Scientist: The target is the protein-export protein SecB from Hyphomonas neptunium: MTDTSAAGNPTPGQQPANPPSLRVLGQYVKDLSFENPGHPPVQTQPNIDLGIDVGASPHADGNGLFEVSLKLSAKASAGDTVLFISELDYAGLFQLQNVPEGQVEAMLLIECPRLLFPFARRIIAEITREGGFPPLLIDPVDFVALYQSQYRRAAERAQNGNGGAS

The starting binder is this antibody Fv: VH: QVQLQQSGPRLVRPSQTLSLTCAISGDSVTYIFVSWSWIRQSPSRGLEWLGRTKWRYGWSNDYAVSVKSRITVNPDTSRNQFTLQLNSVTPEDTALYYCARLRLSLGTFFIWGQGTLVTVSS VL: QSALTQPASVSGSPGQSITISCTGTSSNIGRFNYVSWYQQHPDKAPKVLLYEVSERPSGVSSRFSGSKSGNTASLTISGLQAEDQADYHCSSATSDNKLVFGGGTKLTVL

Structure prediction before any mutation:
């Protein structure tokens, strides 16, 4: 991540006045769906298609408050047969204080979803188990890579599609 | 894709108010990870950042010291645009005016409007 | 006189390398890595060549490189080509949440 304070190194052992902070004020399911169309027993391992998306929005009250949404989707298939579809929108309310303006995006799109993910992973595992399937245990997500591929590089590419002379 | 379309008069008389509009398509003026700036360019001064508005904790503005007493940048969420008002113009305000979107985390302007040449003369 | 100082012009022959400097202060370039370089052809809006001192956006040639030392940022163009003839601008964040540009450099390809 870009460091806006790179002009000088802090003195060792010295803390900045009013250091940056992130507080979790709450977390909750915004939306959860699980669809099991009914199928005969399946003896082969299903193919799992996973989707992950992170969003952030300011809270109406301001005050450094943001809602961060971690959206997970999973579709299990055996050949052309859909075994289940599940979608989860898991969110948290976060308060940022003393975060430099250039660092807010990374805080909300990397650190916040990193904090939400273990809970979201457990919910998906539990709902798939309650659906009569082996629990779906989603592998850890590299949120730095996700941020760079979806958000940081998208800003660069906007120049080619919009800022060009065409 | 995001585009910025500028509109406004090309001739303004001294002492009047220069008003320009920047319409946004493909994005919202309330997108929290960007700021919306006005930048002007003249042969004698090059590029000059004038000011910005951004949505984080409500609307907040920053203005260059050189124009701070005369400038206002206003967002308009209902029309998805932002405007420049520069009061009490003089011929030294003659310039090519751009609106631009800055990505706050990267500190740079990837998206620019087409530019509006404004002449201030009698 | 802009807050960031660039040479007014530079020139080079095709295939050569050239470097454009951008000198500020400890309150802008010396403090922040929010340093950008823009290329501007006649009658066109500026286009980002580099951001965060040395990061190239997708679609920008690796012939463009950037660096910073103290209060001075540098843009280097290697393998100079005719289409590189343009104006080049640097910018930096400042300590009071503002932005400043350099005066611009006209590059002439001989």
């Amino acid at each position: 991540m870009t460091d806006t304070s790179a002009a000088g190194n802090p003195t060792p052992g010295q803390q900045p006045a009013n250091p940056p902070s992130l507080r979790v004020l709450g977390q909750y399911v915004k939306d959860l769906s699980f669809e099991n169309p009914g199928h005969p027993p399946v003896q082969t391992q299903p193919n799992i298609d996973l989707g992950i998306d992170v969003g952030a929005s300011p809270h109406a009250d301001g005050n450094g408050l943001f809602e961060v949404s971690l959206k997970l989707s999973a579709k299990a298939s055996a050949g052309d047969t859909v075994l289940f579809i599940s979608e989860l929108d898991y969110a948290g309310l976060f308060q940022l204080q003393n975060v430099p303006e250039g660092q807010v995006e990374a805080m909300l799109l990397i650190e916040c979803p990193r904090l939400l993910f273990p809970f979201a992973r457990r919910i998906i595992a539990e709902i798939t188990r309650e659906g009569g399937f082996p629990p779906l245990l989603i592998d850890p997500v590299d949120f730095v890579a996700l941020y760079q591929s979806q958000y940081r590089r998208a800003a660069e590419r906007a120049q080619n599609g919009n800022g060009g002379a065409s | 894709q995001v585009q910025l379309q500028q509109s406004g008069p090309r001739l303004v008389r001294p002492s009047q108010t220069l008003s320009l509009t920047c319409a946004i398509s493909g994005d919202s003026v309330t997108y929290i990870f960007v700021s919306w700036s006005w930048i002007r360019q003249s042969p004698s001064r090059g590029l000059e950042w004038l000011g910005r508005t951004k949505w984080r904790y409500g609307w907040s503005n920053d203005y260059a010291v050189s124009v701070k007493s005369r400038i206002t940048v206003n967002p308009d969420t209902s029309r998805n645009q932002f405007t420049l008002q520069l009061n009490s113009v003089t011929p030294e305000d003659t310039a090519l005016y751009y609106c631009a979107r800055l990505r706050l985390s990267l500190g740079t302007f990837f998206i620019w409007g087409q530019g509006t040449l404004v002449t201030v003369s009698s | 006189q802009s807050a960031l100082t660039q040479p007014a012009s530079v020139s080079g022959s095709p295939g050569q390398s050239i470097t454009i400097s951008c000198t500020g202060t400890s309150s802008n370039i010396g403090r922040f890595n929010y340093v950008s370089w823009y290329q501007q052809h006649p009658d066109k809006a500026p286009k980002v060549l580099l951001y965060e001192v040395s990061e190239r956006p997708s679609g920008v040639s690796s012939r463009f490189s950037g660096s910073k030392s103290g209060n001075t940022a540098s843009l280097t163009i290697s393998g100079l080509q005719a289409e590189d003839q343009a104006d080049y601008h640097c910018s930096s964040a400042t300590s009071d949440n503002k932005l400043v540009f350099g005066g611009g450099t006209k590059l002439t390809v001989l």

Colleague: All structures and binding changes here are computed rather than measured, and reflect how a structure prediction model rates each variant's interface.

Scientist: With each chain numbered sequentially, the first mutant has W to V at heavy-chain position 55. What does that do?

Colleague: Heavy-chain W55, in CDR-H2, rests against target P58. With valine, computed binding drops sharply and the antibody cannot be placed reliably, so the starting design remains the running best. Aromatic rings stack well on proline, and valine is probably too small to offer a comparable surface.

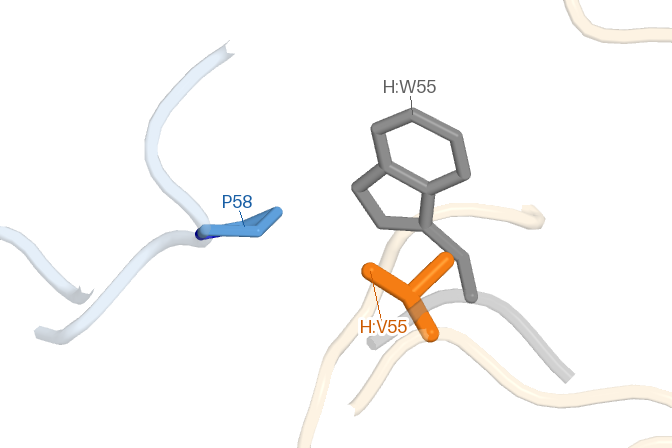
W to V at heavy-chain position 55 beside target P58, with the old side chain gray, the new one orange and the target blue. These views use one predicted model apiece and draw its polar contacts as dashes; the text goes by what most predictions agree on, which may be fewer bonds.

Scientist: What about two light-chain mutations together, R to G at position 31 and F to Y at position 32?

Colleague: Both are in CDR-L1, where R31 only grazes target T4, S5 and A6, and F32 has no consistent partner. Predicted affinity is far lower, and the pair is dropped. No dependable binding arrangement emerges. Such faint contacts don't explain the loss, and neither mutation can be singled out.

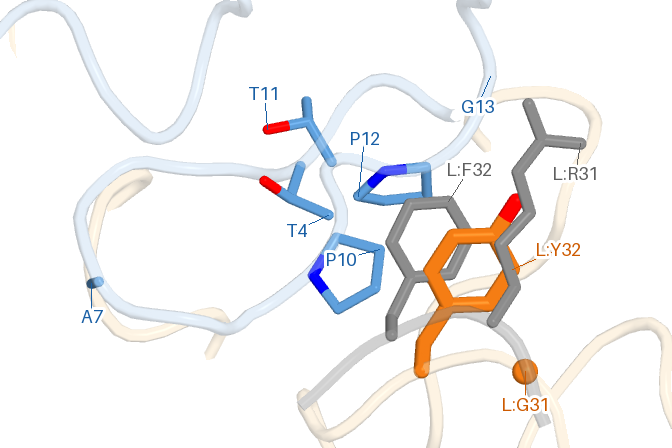
R to G at light-chain position 31 and F to Y at position 32, with target T4, A7 and P10 through G13.

Scientist: And Y to L at light-chain position 51?

Colleague: This framework tyrosine lies against target E156 and hydrogen-bonds to it. Leucine sends computed binding far down, so the tyrosine stays. The mutant's placement is uncertain, but leucine has neither the ring nor the hydroxyl, and likely makes a poor neighbor for a carboxylate.

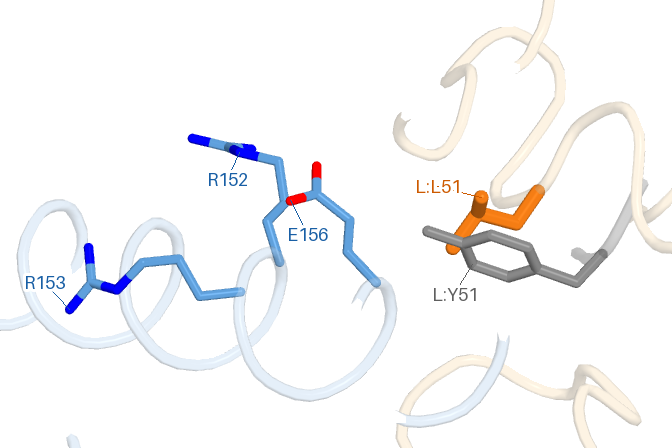
Y to L at light-chain position 51, with target R152, R153 and E156.

Scientist: How does R to S at heavy-chain position 103 fare?

Colleague: In CDR-H3, R103 forms a salt bridge with target E105, hydrogen-bonds to the backbone of target Y151 and touches A155. The mutant has much lower predicted affinity and is set aside. It yields no convincing complex. Arginine seems to tie two helical stretches of the target to the antibody, which a short, neutral serine could hardly do.

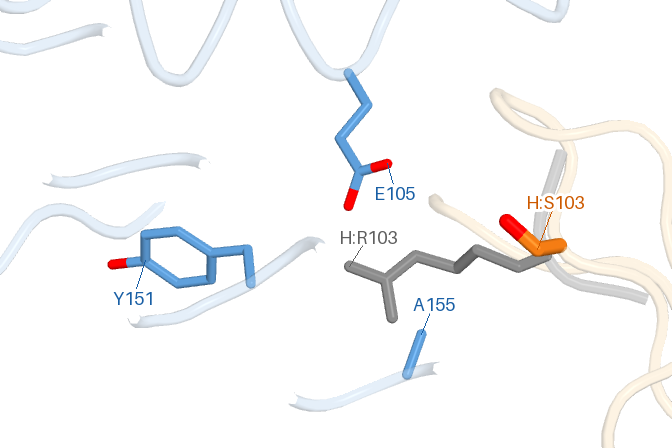
R to S at heavy-chain position 103, overlaid on the earlier design's pose, with target E105, Y151 and A155.

Scientist: Next is W to F at heavy-chain position 55, along with L to Y at light-chain position 99. What happens?

Colleague: The tryptophan sits on target P58, while the leucine, in CDR-L3, makes no lasting contact. Computed binding goes up, and this becomes the running best. Heavy-chain F55 still covers P58, and light-chain Y99 adds a hydrogen bond to target E101. Either mutation could be responsible, though the contrast with valine suggests that position 55 needs a ring.

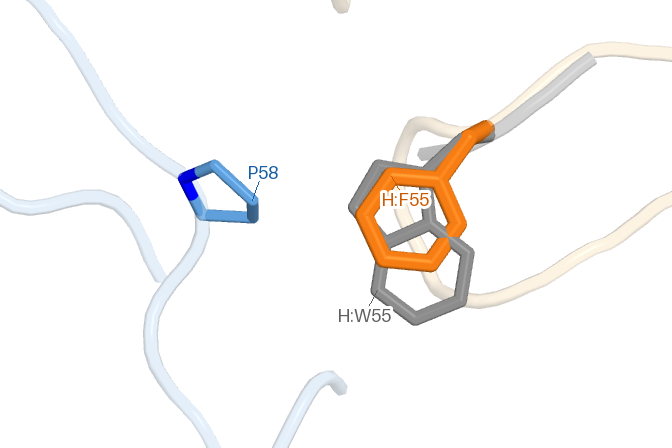
W to F at heavy-chain position 55, with target P58.

Scientist: On that background, what does S to H at light-chain position 58 do?

Colleague: This CDR-L2 serine hydrogen-bonds through its backbone to target E156. Predicted affinity is about the same, so the running best stands. Histidine merely brushes E156, which suggests that this particular bond contributes little.

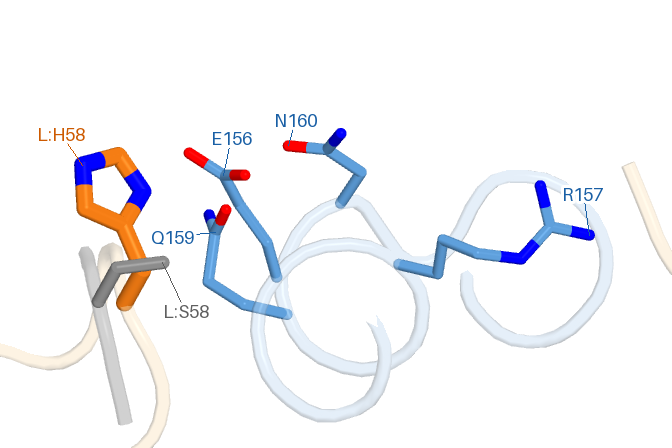
S to H at light-chain position 58, with target E156, R157, Q159 and N160.

Scientist: What about L to W at heavy-chain position 106?

Colleague: The leucine, in CDR-H3, leans on target R152. Computed binding falls steeply, and leucine is retained. Tryptophan lies against target Y151 instead, and the antibody shifts: heavy-chain R103, F110 and I111 lose their packing against target A155, E156 and A158, respectively. The large ring probably cannot fit without dislodging its neighbors from the helix.

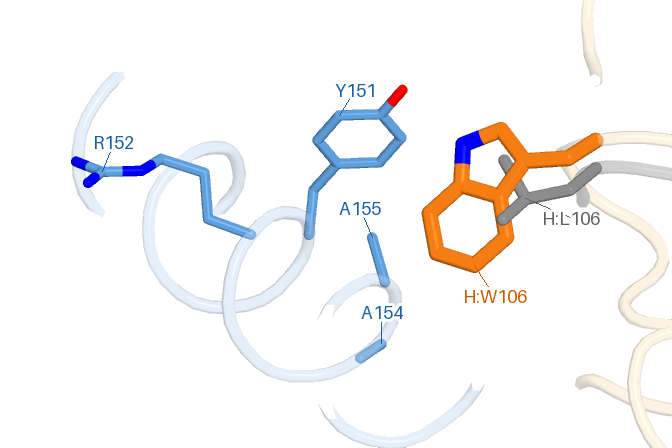
L to W at heavy-chain position 106, with target Y151, R152, A154 and A155.

Scientist: And R to F at heavy-chain position 101, in the same loop?

Colleague: That arginine has only a glancing contact with target A158. Predicted affinity is lower, so the mutation is left behind. Phenylalanine finds no steady partner, although heavy-chain R103 gains a hydrogen bond to the backbone of target Y151, and heavy-chain I111 gains contact with target Q159. These contacts don't account for the decline.

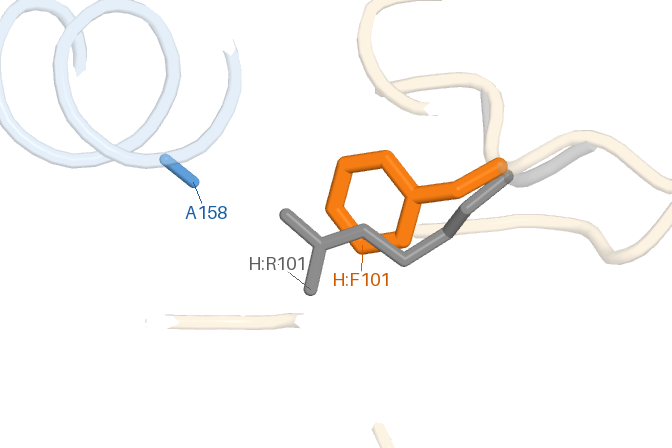
R to F at heavy-chain position 101, with target A158.

Scientist: What comes of pairing Y to I at heavy-chain position 57 with P to H at light-chain position 57?

Colleague: The CDR-H2 tyrosine fits against target G64 and F66, and the CDR-L2 proline against target E156. Together the mutations bring a large fall in computed binding, and neither is kept. There is no trustworthy pose to inspect. Two separate patches are altered at once, so lost packing at either could be the cause.

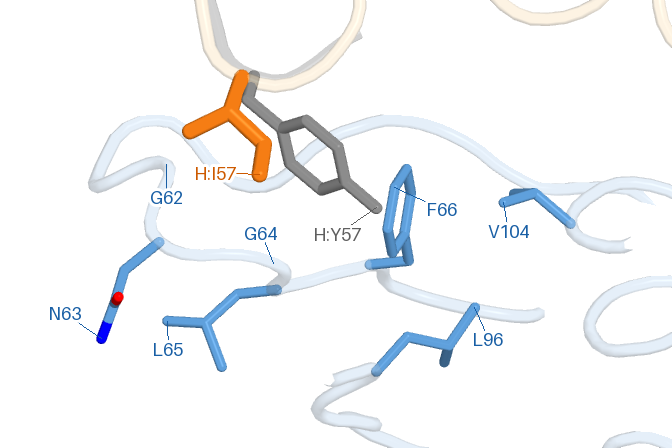
Y to I at heavy-chain position 57, with target residues including G64, F66, L96 and V104.

Scientist: How about Y to H at heavy-chain position 31?

Colleague: This CDR-H1 tyrosine just skims target Y151. Predicted affinity is higher with histidine, making this mutant the running best. Heavy-chain H31 has no persistent contact with the target, so the contacts leave the gain unexplained.

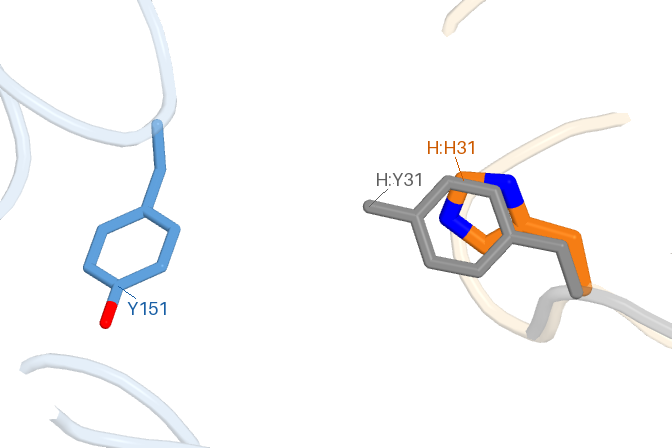
Y to H at heavy-chain position 31, with target Y151.

Scientist: With that histidine in place, what does Y to L at heavy-chain position 57 do?

Colleague: It replaces the ring that meets target G64 and F66, this time with no accompanying mutation. Computed binding is far weaker, and tyrosine stays. The model settles on no clear arrangement. As the isoleucine mutant also hints, hydrophobicity alone seems insufficient here, and the site may need tyrosine's flat ring, reach or hydroxyl.

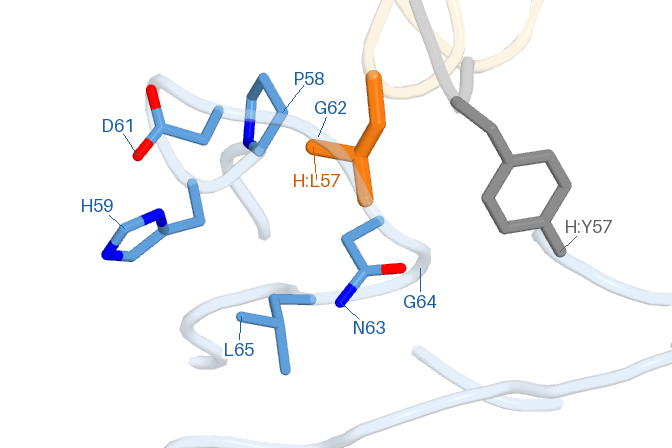
Y to L at heavy-chain position 57, overlaid on the earlier design's pose, with target P58, H59 and D61 through L65.

Scientist: And Y to R at light-chain position 34?

Colleague: In the running best, this CDR-L1 tyrosine lightly touches target G102. Predicted affinity goes down, so arginine isn't adopted. It touches G102 just as lightly, while light-chain S58 loses its backbone hydrogen bond to target N160. A subtle change in how the light chain sits is possible, but the cause is unclear.

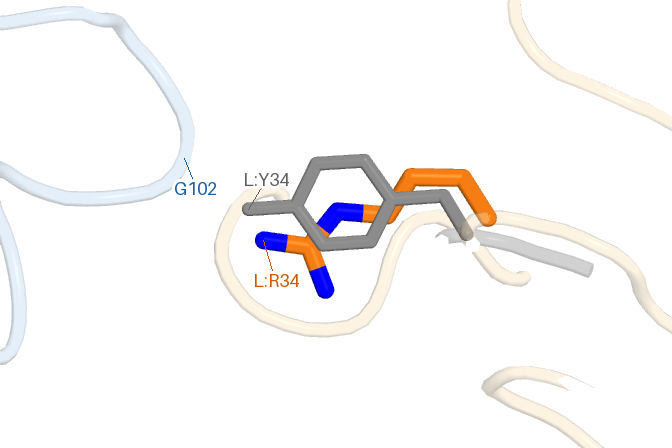
Y to R at light-chain position 34, with target G102.

Scientist: What is the effect of I to V at heavy-chain position 111?

Colleague: The isoleucine, in CDR-H3, sits against target A158. Computed binding is essentially unchanged, and the running best keeps isoleucine. Valine still reaches A158, so either branched side chain appears adequate. Heavy-chain I32 picks up a contact with target S57, and the backbone of heavy-chain W112 hydrogen-bonds to target N162, without evident benefit.

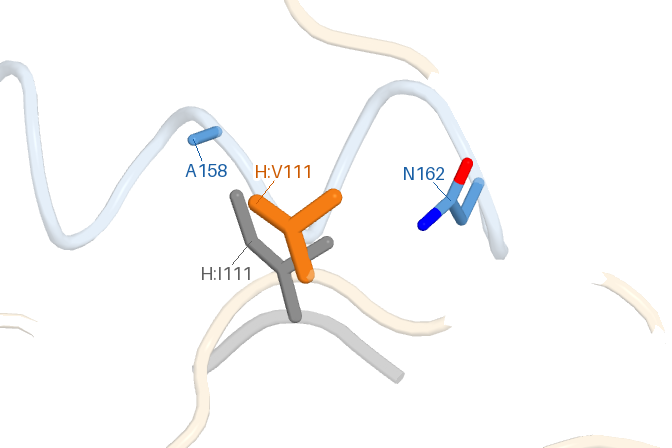
I to V at heavy-chain position 111, with target A158 and N162.

Scientist: What about R to Q at heavy-chain position 56?

Colleague: This CDR-H2 arginine lies along target F66 and V104 and hydrogen-bonds to the backbone of E101. Computed binding rises, and glutamine joins the running best. It preserves that bond and nestles against target E101 and V104.

Its neighbors adjust too. Heavy-chain K54 gains packing against target E101, and heavy-chain Y57 trades target F66 for L96 and a hydrogen bond to the V99 backbone. Light-chain Y99 loses its bond to target E101. A shorter, neutral side chain may let the loop settle more snugly and ease the crowding of positive charge near heavy-chain R52 and K54.

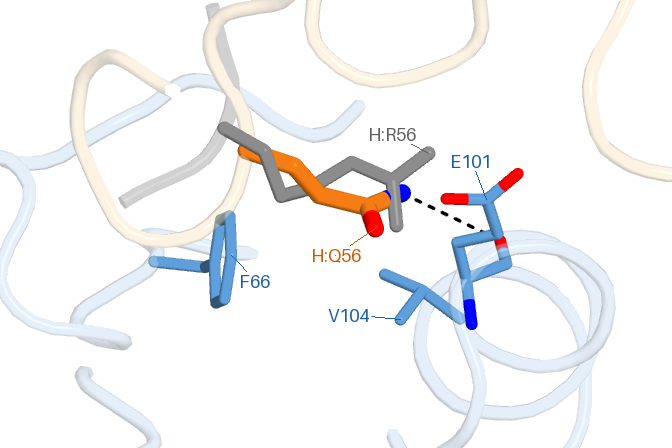
R to Q at heavy-chain position 56, with target F66, E101 and V104.

Scientist: From there, how does F to N at heavy-chain position 33 turn out?

Colleague: The CDR-H1 phenylalanine covers target A56, V104, E105, L108 and L109. Asparagine lowers predicted affinity and is not carried forward. It touches only E105, to which it hydrogen-bonds, and a backbone bond between heavy-chain G58 and target G62 disappears. The new polar contact probably cannot make up for uncovering a largely hydrophobic patch.

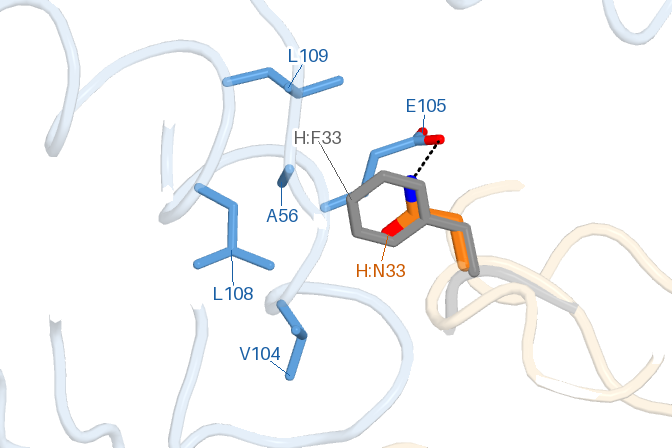
F to N at heavy-chain position 33, with target A56, V104, E105, L108 and L109.

Scientist: And S to N at light-chain position 58?

Colleague: The serine's backbone now hydrogen-bonds to target E156 and N160. Computed binding holds about level, so serine remains. Asparagine keeps only the E156 bond, while heavy-chain F55 gains contact with target D61. Taken with the histidine mutant, this suggests that the side chain matters little at a position that bonds through its backbone.

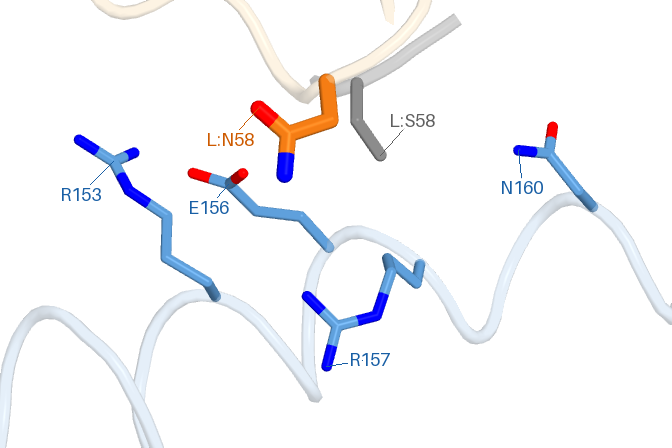
S to N at light-chain position 58, with target R153, E156, R157 and N160.

Scientist: What does F to Y at heavy-chain position 55 give?

Colleague: The phenylalanine rests on target P58. There is no appreciable change in predicted affinity, and the running best stays as it is. Tyrosine covers the same proline, and light-chain Y99 regains its hydrogen bond to target E101. The ring shared by W, F and Y, and absent from V, seems to be what counts.

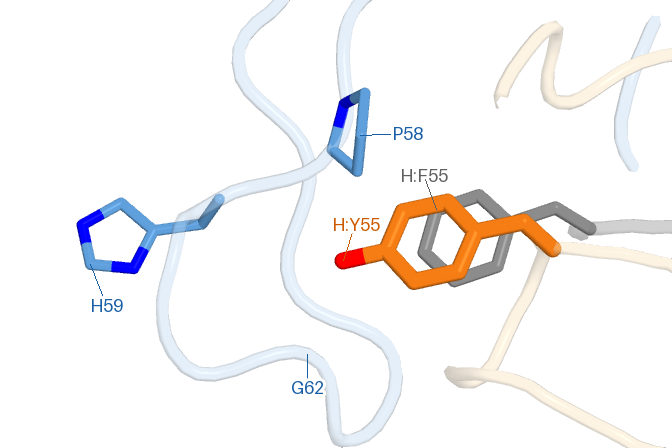
F to Y at heavy-chain position 55, with target P58, H59 and G62.

Scientist: Which design is best overall?

Colleague: It carries three heavy-chain mutations, Y to H at position 31, W to F at position 55 and R to Q at position 56, plus L to Y at light-chain position 99. Its predicted affinity is far higher than the starting design's, and its interface is modelled with confidence. Its sequence is: VH: QVQLQQSGPRLVRPSQTLSLTCAISGDSVTHIFVSWSWIRQSPSRGLEWLGRTKFQYGWSNDYAVSVKSRITVNPDTSRNQFTLQLNSVTPEDTALYYCARLRLSLGTFFIWGQGTLVTVSS VL: QSALTQPASVSGSPGQSITISCTGTSSNIGRFNYVSWYQQHPDKAPKVLLYEVSERPSGVSSRFSGSKSGNTASLTISGLQAEDQADYHCSSATSDNKYVFGGGTKLTVL

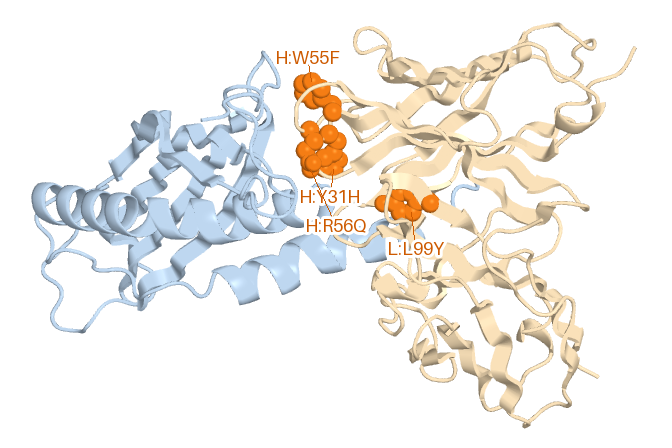
The whole final complex, with the target pale blue, the binder pale orange and the side chains that differ from the start as orange spheres.

Scientist: So what does this target want from a binder?

Colleague: The predictions favor aromatic side chains on its nonpolar surfaces: heavy-chain F33 over the patch around target L108 and L109, a ring at heavy-chain position 55 on target P58, and heavy-chain Y57 against target G64, L96 and V104. Between those last two, glutamine is preferred to arginine at position 56.

They also favor charged or hydrogen-bonding partners for the target's glutamates, notably heavy-chain R103 for E105 and light-chain Y51 for E156. Salt bridges link heavy-chain R52 and K54 to target E101, and light-chain E52 to target R152, though no mutant tests them.

Light-chain position 58 tolerates histidine or asparagine, and heavy-chain position 111 accepts valine. The predictions argue against swapping the interface rings for aliphatic or small polar side chains, removing the arginine at heavy-chain position 103, or putting tryptophan's bulk at heavy-chain position 106. They also favor keeping heavy-chain R101, light-chain Y34 and the light-chain R31 and F32 pair, since a residue with little target contact is not necessarily free to change.